The starting design is a nanobody modelled against the bacterial 50S ribosomal protein L22.

Target sequence: MKTKNFKFKNIKTTPDKLRLSVNLVRNKNLTNAYDILSLIKNHSSNLLSINLKASENSVKDWQVDNDNIFIQEIAVDEGLKMKRSLPRSRGRMAPFKRRMSRLTVKLATNKTGDK

Starting nanobody: DVQLQESGGGSVQAGGSLTLSCTASGLISINNDMGWYRQAPGKERELIATIVMGRIPLYKDSVQGRFIITRDNTGDNTKSTVTLQMNRLKPEDTAVYYCNTEDPRTPRNTWGQGTRVTVSS

This is the structural model for those sequences.
Amino acid sequence: MKTKNFKFKNIKTTPDKLRLSVNLVRNKNLTNAYDILSLIKNHSSNLLSINLKASENSVKDWQVDNDNIFIQEIAVDEGLKMKRSLPRSRGRMAPFKRRMSRLTVKLATNKTGDK
Amino acid sequence: DVQLQESGGGSVQAGGSLTLSCTASGLISINNDMGWYRQAPGKERELIATIVMGRIPLYKDSVQGRFIITRDNTGDNTKSTVTLQMNRLKPEDTAVYYCNTEDPRTPRNTWGQGTRVTVSS
Repeated sequence: MKTKNFKFKNIKTTPDKLRLSVNLVRNKNLTNAYDILSLIKNHSSNLLSINLKASENSVKDWQVDNDNIFIQEIAVDEGLKMKRSLPRSRGRMAPFKRRMSRLTVKLATNKTGDK
Repeated sequence: DVQLQESGGGSVQAGGSLTLSCTASGLISINNDMGWYRQAPGKERELIATIVMGRIPLYKDSVQGRFIITRDNTGDNTKSTVTLQMNRLKPEDTAVYYCNTEDPRTPRNTWGQGTRVTVSS
């Protein structure tokens, strides 16, 4: 079994929105994952597809088709929030609420070697 | 090892309805996706309807509102049946329709033999 891990930062959607798409493709092969995401028409599913495609391109040296590459692990974490010093103004500053997501993907294949 | 048995294809006039059925037998999980792809001559197969996480129906735009996918996972779970109710059929719906599910040992596709649907004007 070959595996490879990927981490993607600064995904411009909230973790809760991204998790909805992630839950639909967990443990799917890449072909099925793309097909499912193509039926979901929202910003988060598009971002997930882009990051899965980046992961796929990074394992092209496996020489395994997408039907035989599956998403063994996929998880969403809260991304880094903008760090601010709130210098001294109490009540004069609007809440800062830029939430981003981090995405962890582990791709795997059970194909035996390319001998 | 999952085995798929499809039925319900045939010929119908435009505006008509057909119901496709697919029974999965063998080792299957209630959480496996089951769905329908279709392939028109000279075209790539396309996912048109699926039930994900055992309960969430998803549809391609071209069939949204006309096709209804349902899945019956009653009691025993020795069989799962997915049904595609196809209404207001159009000539562009003419294709071979394939039932699909995941192999429970690996997340690879298992396909039925296909059932032909022909919609005439």

Numbering runs sequentially along each chain, not by an antibody scheme. The nanobody's CDR2 and nearby framework lie across a helical surface that includes target Leu24, Asp35 and Leu39, while CDR3 reaches target Lys28, Asn29, Asn32 and Phe70. Nanobody Asp33 and Asp61 form salt bridges with target Lys28 and Lys41, respectively. All structures and outcomes here come from computational prediction, and real binding may differ. Each step alters the reference, meaning the best nanobody so far.

What does p.Glu102Gln do in CDR3, where the glutamate rests against target Lys28? It is expected to enhance affinity, and this variant becomes the reference. Gln102 forms a hydrogen bond with target Asn32. Its neutral amide can donate as well as accept hydrogen bonds, which probably suits this asparagine-rich patch.

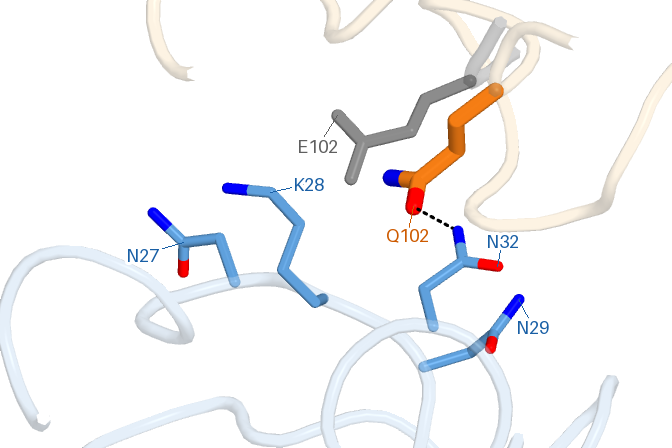
The p.Glu102Gln site with target Asn27, Lys28, Asn29 and Asn32, showing the old side chain in gray, the new one in orange and target residues in blue. In every panel, a dashed line is a polar contact in that particular model; the description keeps to bonds found in a majority of the models.

How does p.Asn109Glu fare, given that this CDR3 asparagine hydrogen-bonds to target Asn32? The substitution is expected to reduce affinity and is dropped. Glu109 bonds to target Asn29 instead, and nanobody Met53 gains contact with target Leu24. The longer, charged side chain may fit poorly beside Asn32.

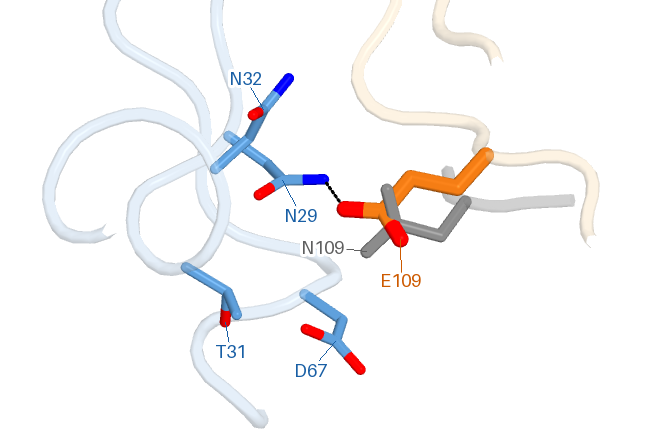
Position 109 in p.Asn109Glu, with target Asn29, Thr31, Asn32 and Asp67.

What if p.Asn109His puts a ring in place of that same bonding amide? Lower affinity is expected, so Asn109 stays. The histidine touches target Asn32 without hydrogen-bonding to it, perhaps because the ring holds its polar atoms in an unsuitable position.

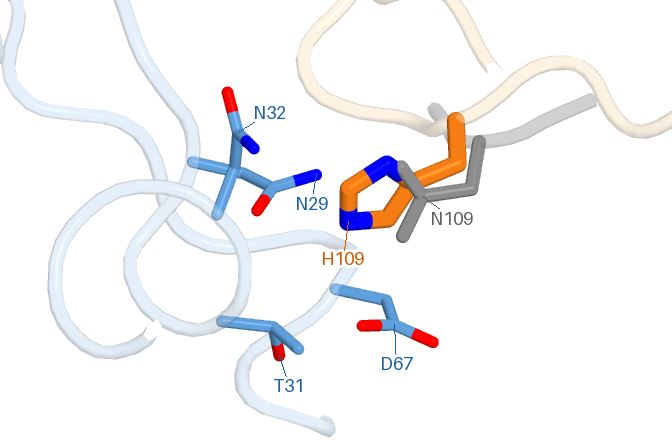
The p.Asn109His substitution beside target Asn29, Thr31, Asn32 and Asp67.

What follows from p.Arg108Ser, at a CDR3 arginine that only grazes target Asn29 and Asp67? Predicted affinity is essentially unchanged, and the reference stands. Serine keeps just a faint contact with Asn29, suggesting that the long, charged side chain contributes little at this stage.

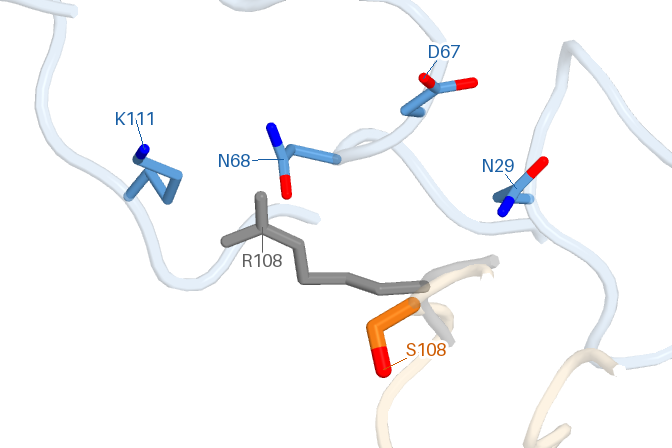
A view of p.Arg108Ser with target Asn29, Asp67, Asn68 and Lys111.

And p.Pro107Gly, where the CDR3 proline lies against target Asn29 and Phe70 and bonds to Asn29 through a backbone hydrogen bond? This step is expected to reduce affinity and is not kept. Glycine loses the bond and the Phe70 contact, merely brushing target Asn27, Asn29 and Asn32. With no side chain to cover the aromatic ring, the loop probably sits less securely.

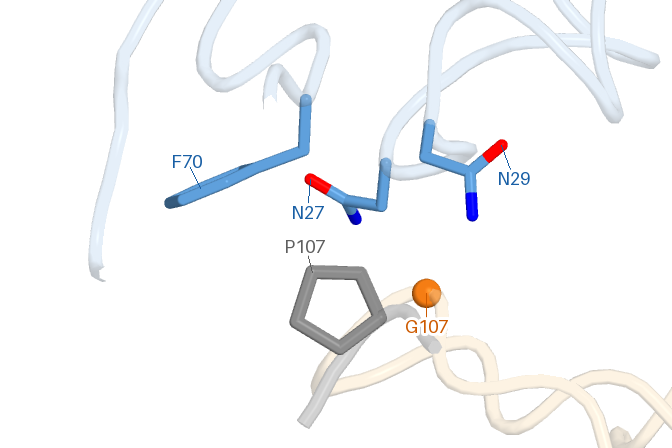
The p.Pro107Gly site near target Asn27, Asn29 and Phe70.

How does p.Asn109Gln, which lengthens the amide bonded to target Asn32, compare with the reference? Affinity is expected to fall, and the asparagine is retained. Gln109 makes only glancing contact with target Asn29, Thr31 and Asn32, though nanobody Met53 gains contact with target Leu24. Since the amide chemistry is the same, the extra length is the likely problem.

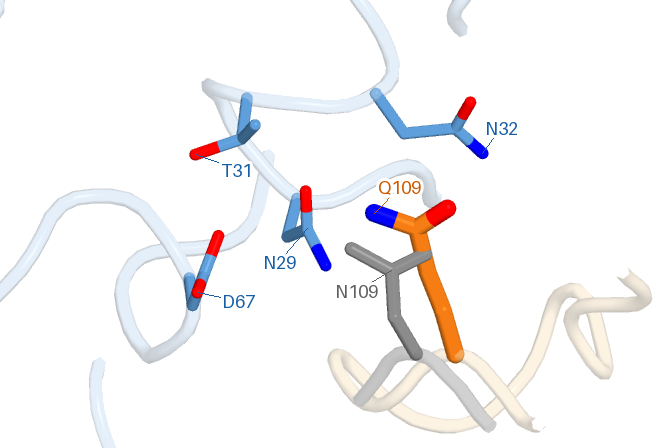
The p.Asn109Gln substitution among target Asn29, Thr31, Asn32 and Asp67.

What happens with p.Gln102His, which replaces the glutamine bonded to target Asn32? No appreciable change in affinity is expected, so Gln102 remains. Histidine keeps the hydrogen bond and rests against target Lys28 and Asn32. Either side chain can donate a hydrogen bond, which may explain why they perform alike.

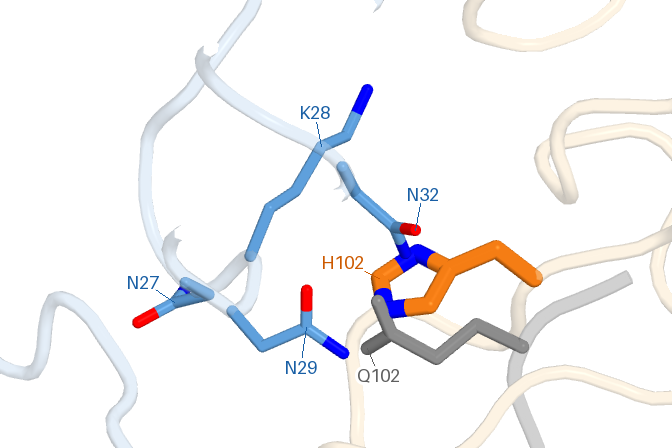
Position 102 in p.Gln102His, with target Asn27, Lys28, Asn29 and Asn32.

What comes of p.Pro57Thr, at a CDR2 proline with no lasting target contact? It is expected to enhance affinity and is carried into the reference. Threonine makes no lasting contact either, so the contacts do not explain the gain. Removing proline's backbone constraint might help the neighbouring residues settle.

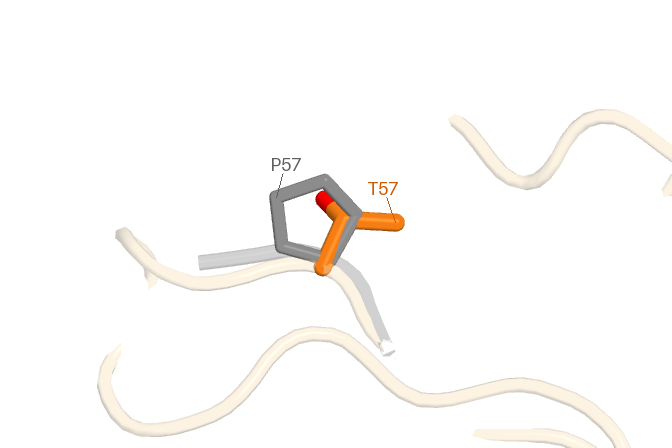
The p.Pro57Thr site, with no target residue close enough to be drawn.

What is the effect of p.Asp33Glu in CDR1, where aspartate forms the salt bridge with target Lys28? The model points to reduced affinity, and Asp33 is kept. Glutamate still touches the lysine, but the salt bridge is gone. The charge is the same, so the added methylene probably misplaces the carboxylate.

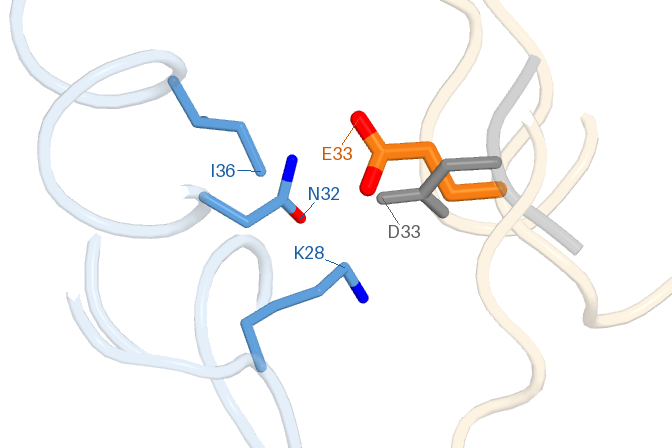
The p.Asp33Glu substitution with target Lys28, Asn32 and Ile36.

How does CDR3 respond to p.Asn100Gln/p.Pro107Arg? Asn100 has no lasting target contact, while Pro107 touches target Lys28 and Phe70 and makes the backbone bond with Asn29. Together the substitutions are expected to enhance affinity, and both enter the reference. Gln100 reaches target Asn32 with a hydrogen bond, and Arg107 preserves the backbone bond and Phe70 contact. Nanobody Gln102 gains bonds to target Asn29 while lying less closely against Asn32, and nanobody Arg108 meets target Asn68. The richer polar network is a plausible cause, but neither substitution can be credited alone.

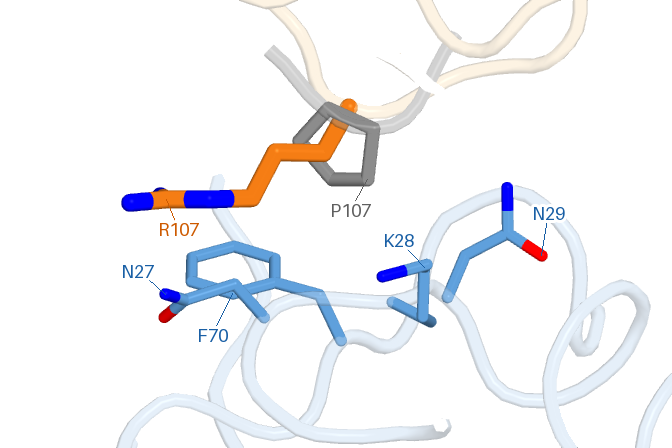
The p.Pro107Arg part of the pair, with target Asn27, Lys28, Asn29 and Phe70.

What about p.Thr50Tyr/p.Arg107Tyr, when Thr50 in CDR2 hardly reaches target Leu39 and Arg107 engages target Asn29 and Phe70? Expected affinity stays about level, and neither tyrosine is adopted. Tyr50 contacts target Lys28 and Ile36, while Tyr107 keeps the arginine's interactions and adds target Asn27. Nanobody Ile56, however, loses contact with target Leu24, so gains and losses may cancel.

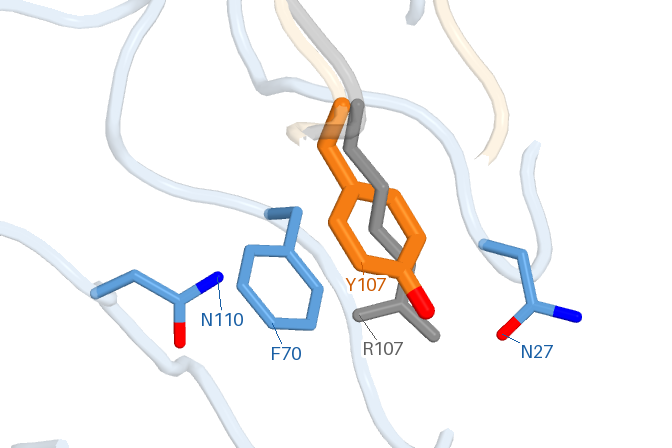
The p.Arg107Tyr part of the pair, with target Asn27, Phe70 and Asn110.

Where does p.Leu58Thr/p.Arg108Lys lead? Leu58 in CDR2 covers target Leu39 and Ile40, and Arg108 touches target Asn68 near the like-charged target Lys111. The pair is expected to reduce affinity and is set aside. Thr58 keeps Leu39 but loses Ile40, Lys108 still touches Asn68, and nanobody Tyr37 gains a hydrogen bond to target Asn32. Lost hydrophobic coverage is a likely cause, although the substitutions are not separated.

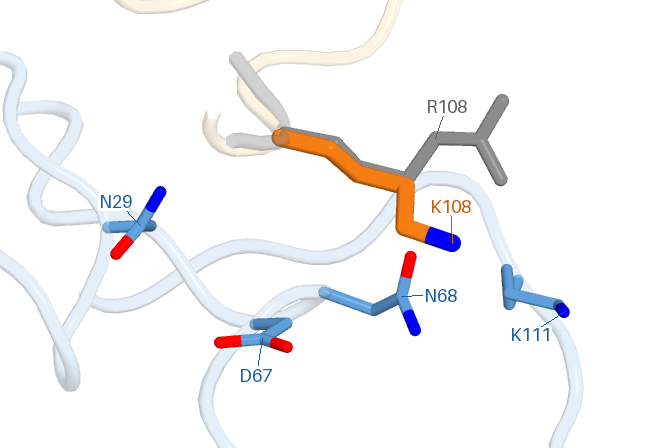
The p.Arg108Lys part of the pair, with target Asn29, Asp67, Asn68 and Lys111.

What results from p.Leu58Asp/p.Tyr59Phe, with Leu58 on target Leu39 and Ile40 and its neighbour Tyr59 just skimming Leu39? This combination is expected to reduce affinity sharply, and the reference is unchanged. No reliable binding arrangement emerges, so new contacts cannot be described. A carboxylate facing hydrophobic side chains would be costly, though losing the tyrosine hydroxyl could also contribute.

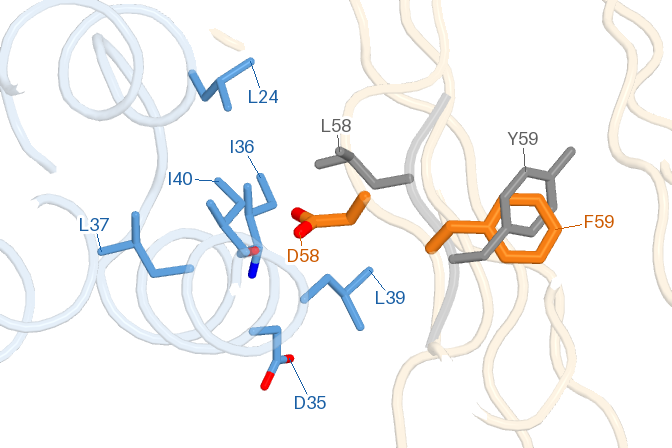
The p.Leu58Asp/p.Tyr59Phe variant laid onto the earlier pose, with target Leu24, Asp35, Ile36, Leu37, Leu39 and Ile40.

How do p.Gln102His/p.Asn109Glu behave together? By now Gln102 touches target Lys28 and bonds to target Asn27, Asn29 and Asn32, while Asn109 bonds to Asn29 and Asn32. A reduction in affinity is expected, so neither is kept. Glu109 retains its bonding partners, but His102 keeps only the Asn27 backbone bond and the Lys28 contact. Nanobody Arg107 loses its bond with Asn29, and nanobody Arg108 leaves target Asn68. The network seems to loosen, though either substitution could be responsible.

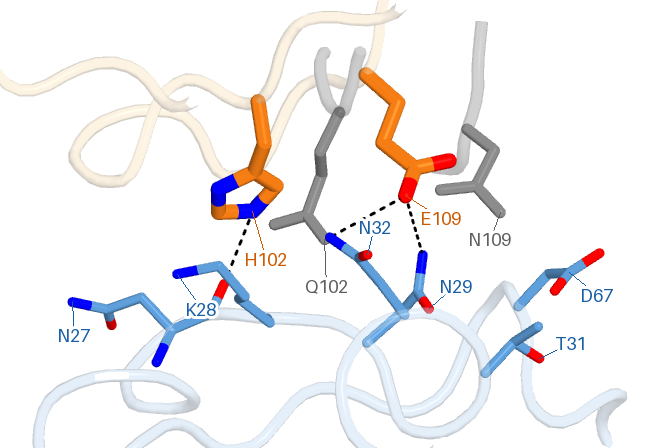
Both sites of p.Gln102His/p.Asn109Glu, with target Asn27, Lys28, Asn29, Thr31, Asn32 and Asp67.

What does p.Arg107Leu do where arginine lies on target Phe70 and makes the backbone bond with target Asn29? It leaves predicted affinity about the same, and Arg107 stays. Leucine preserves both interactions, and nanobody Gln102 gains closer contact with Asn29. Covering Phe70 appears to matter more than carrying a positive charge.

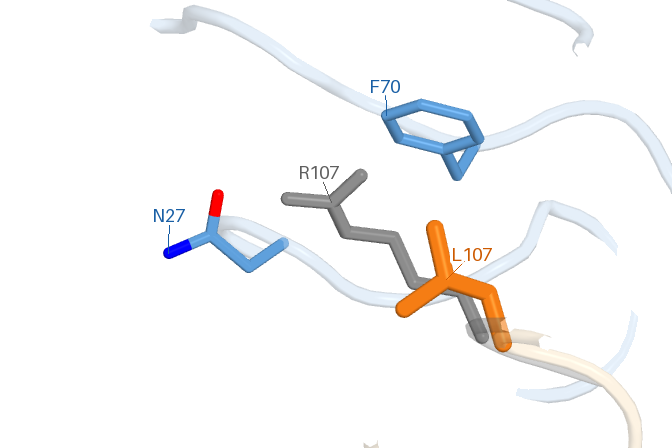
The p.Arg107Leu substitution beside target Asn27 and Phe70.

What happens when p.Leu58Phe sets an aromatic ring where leucine meets target Leu39 and Ile40? Affinity is expected to hold steady, and leucine is retained. Phe58 keeps both contacts and reaches target Leu24, while nanobody Val52 gains target Ile36 and nanobody Ile56 loses Leu24. The larger ring may simply redistribute hydrophobic contact.

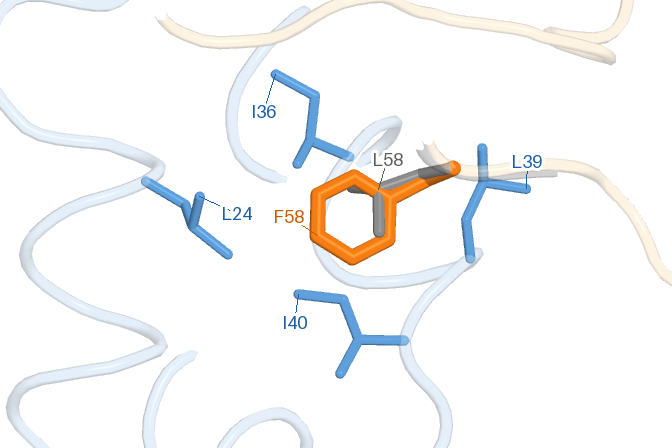
The p.Leu58Phe substitution with target Leu24, Ile36, Leu39 and Ile40.

The best design overall carries p.Pro57Thr/p.Asn100Gln/p.Glu102Gln/p.Pro107Arg. Its interface is modelled with confidence, and it is expected to have much higher affinity than the starting nanobody.

Final nanobody: DVQLQESGGGSVQAGGSLTLSCTASGLISINNDMGWYRQAPGKERELIATIVMGRITLYKDSVQGRFIITRDNTGDNTKSTVTLQMNRLKPEDTAVYYCQTQDPRTRRNTWGQGTRVTVSS

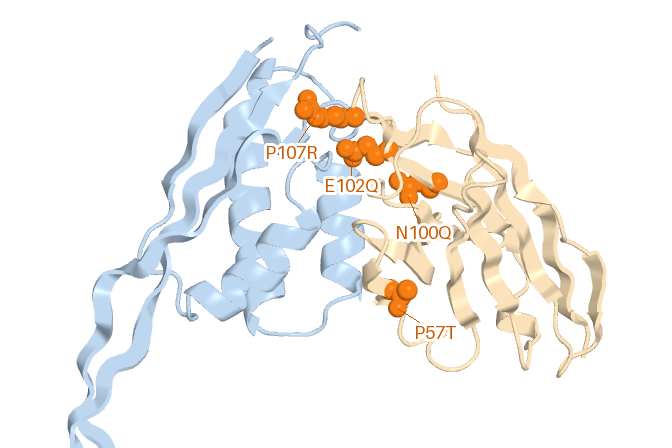
The final complex, with the target in pale blue, the nanobody in pale orange and side chains that differ from the start as orange spheres.

What does this target want from a binder? Around target Asn27, Asn29 and Asn32, the predictions favor neutral hydrogen-bonding side chains of suitable length, as in nanobody Gln100, Gln102 and Asn109. Position 107 needs a side chain that covers target Phe70, and leucine serves about as well as arginine. Target Leu39 and Ile40 suit a large hydrophobic residue at position 58, flanked by nanobody Leu47 and Lys60, while nanobody Val52 and Ile56 cover target Leu24.

The favored design also keeps nanobody Tyr37 bonded to target Asp35, and Asp33 and Asp61 paired with target Lys28 and Lys41. Threonine is preferred to proline at position 57 despite making no lasting contact. The predictions argue against glutamate at 33 or 102, glycine at 107, larger side chains at 109 and, less certainly because those substitutions came in pairs, small polar or acidic residues at 58.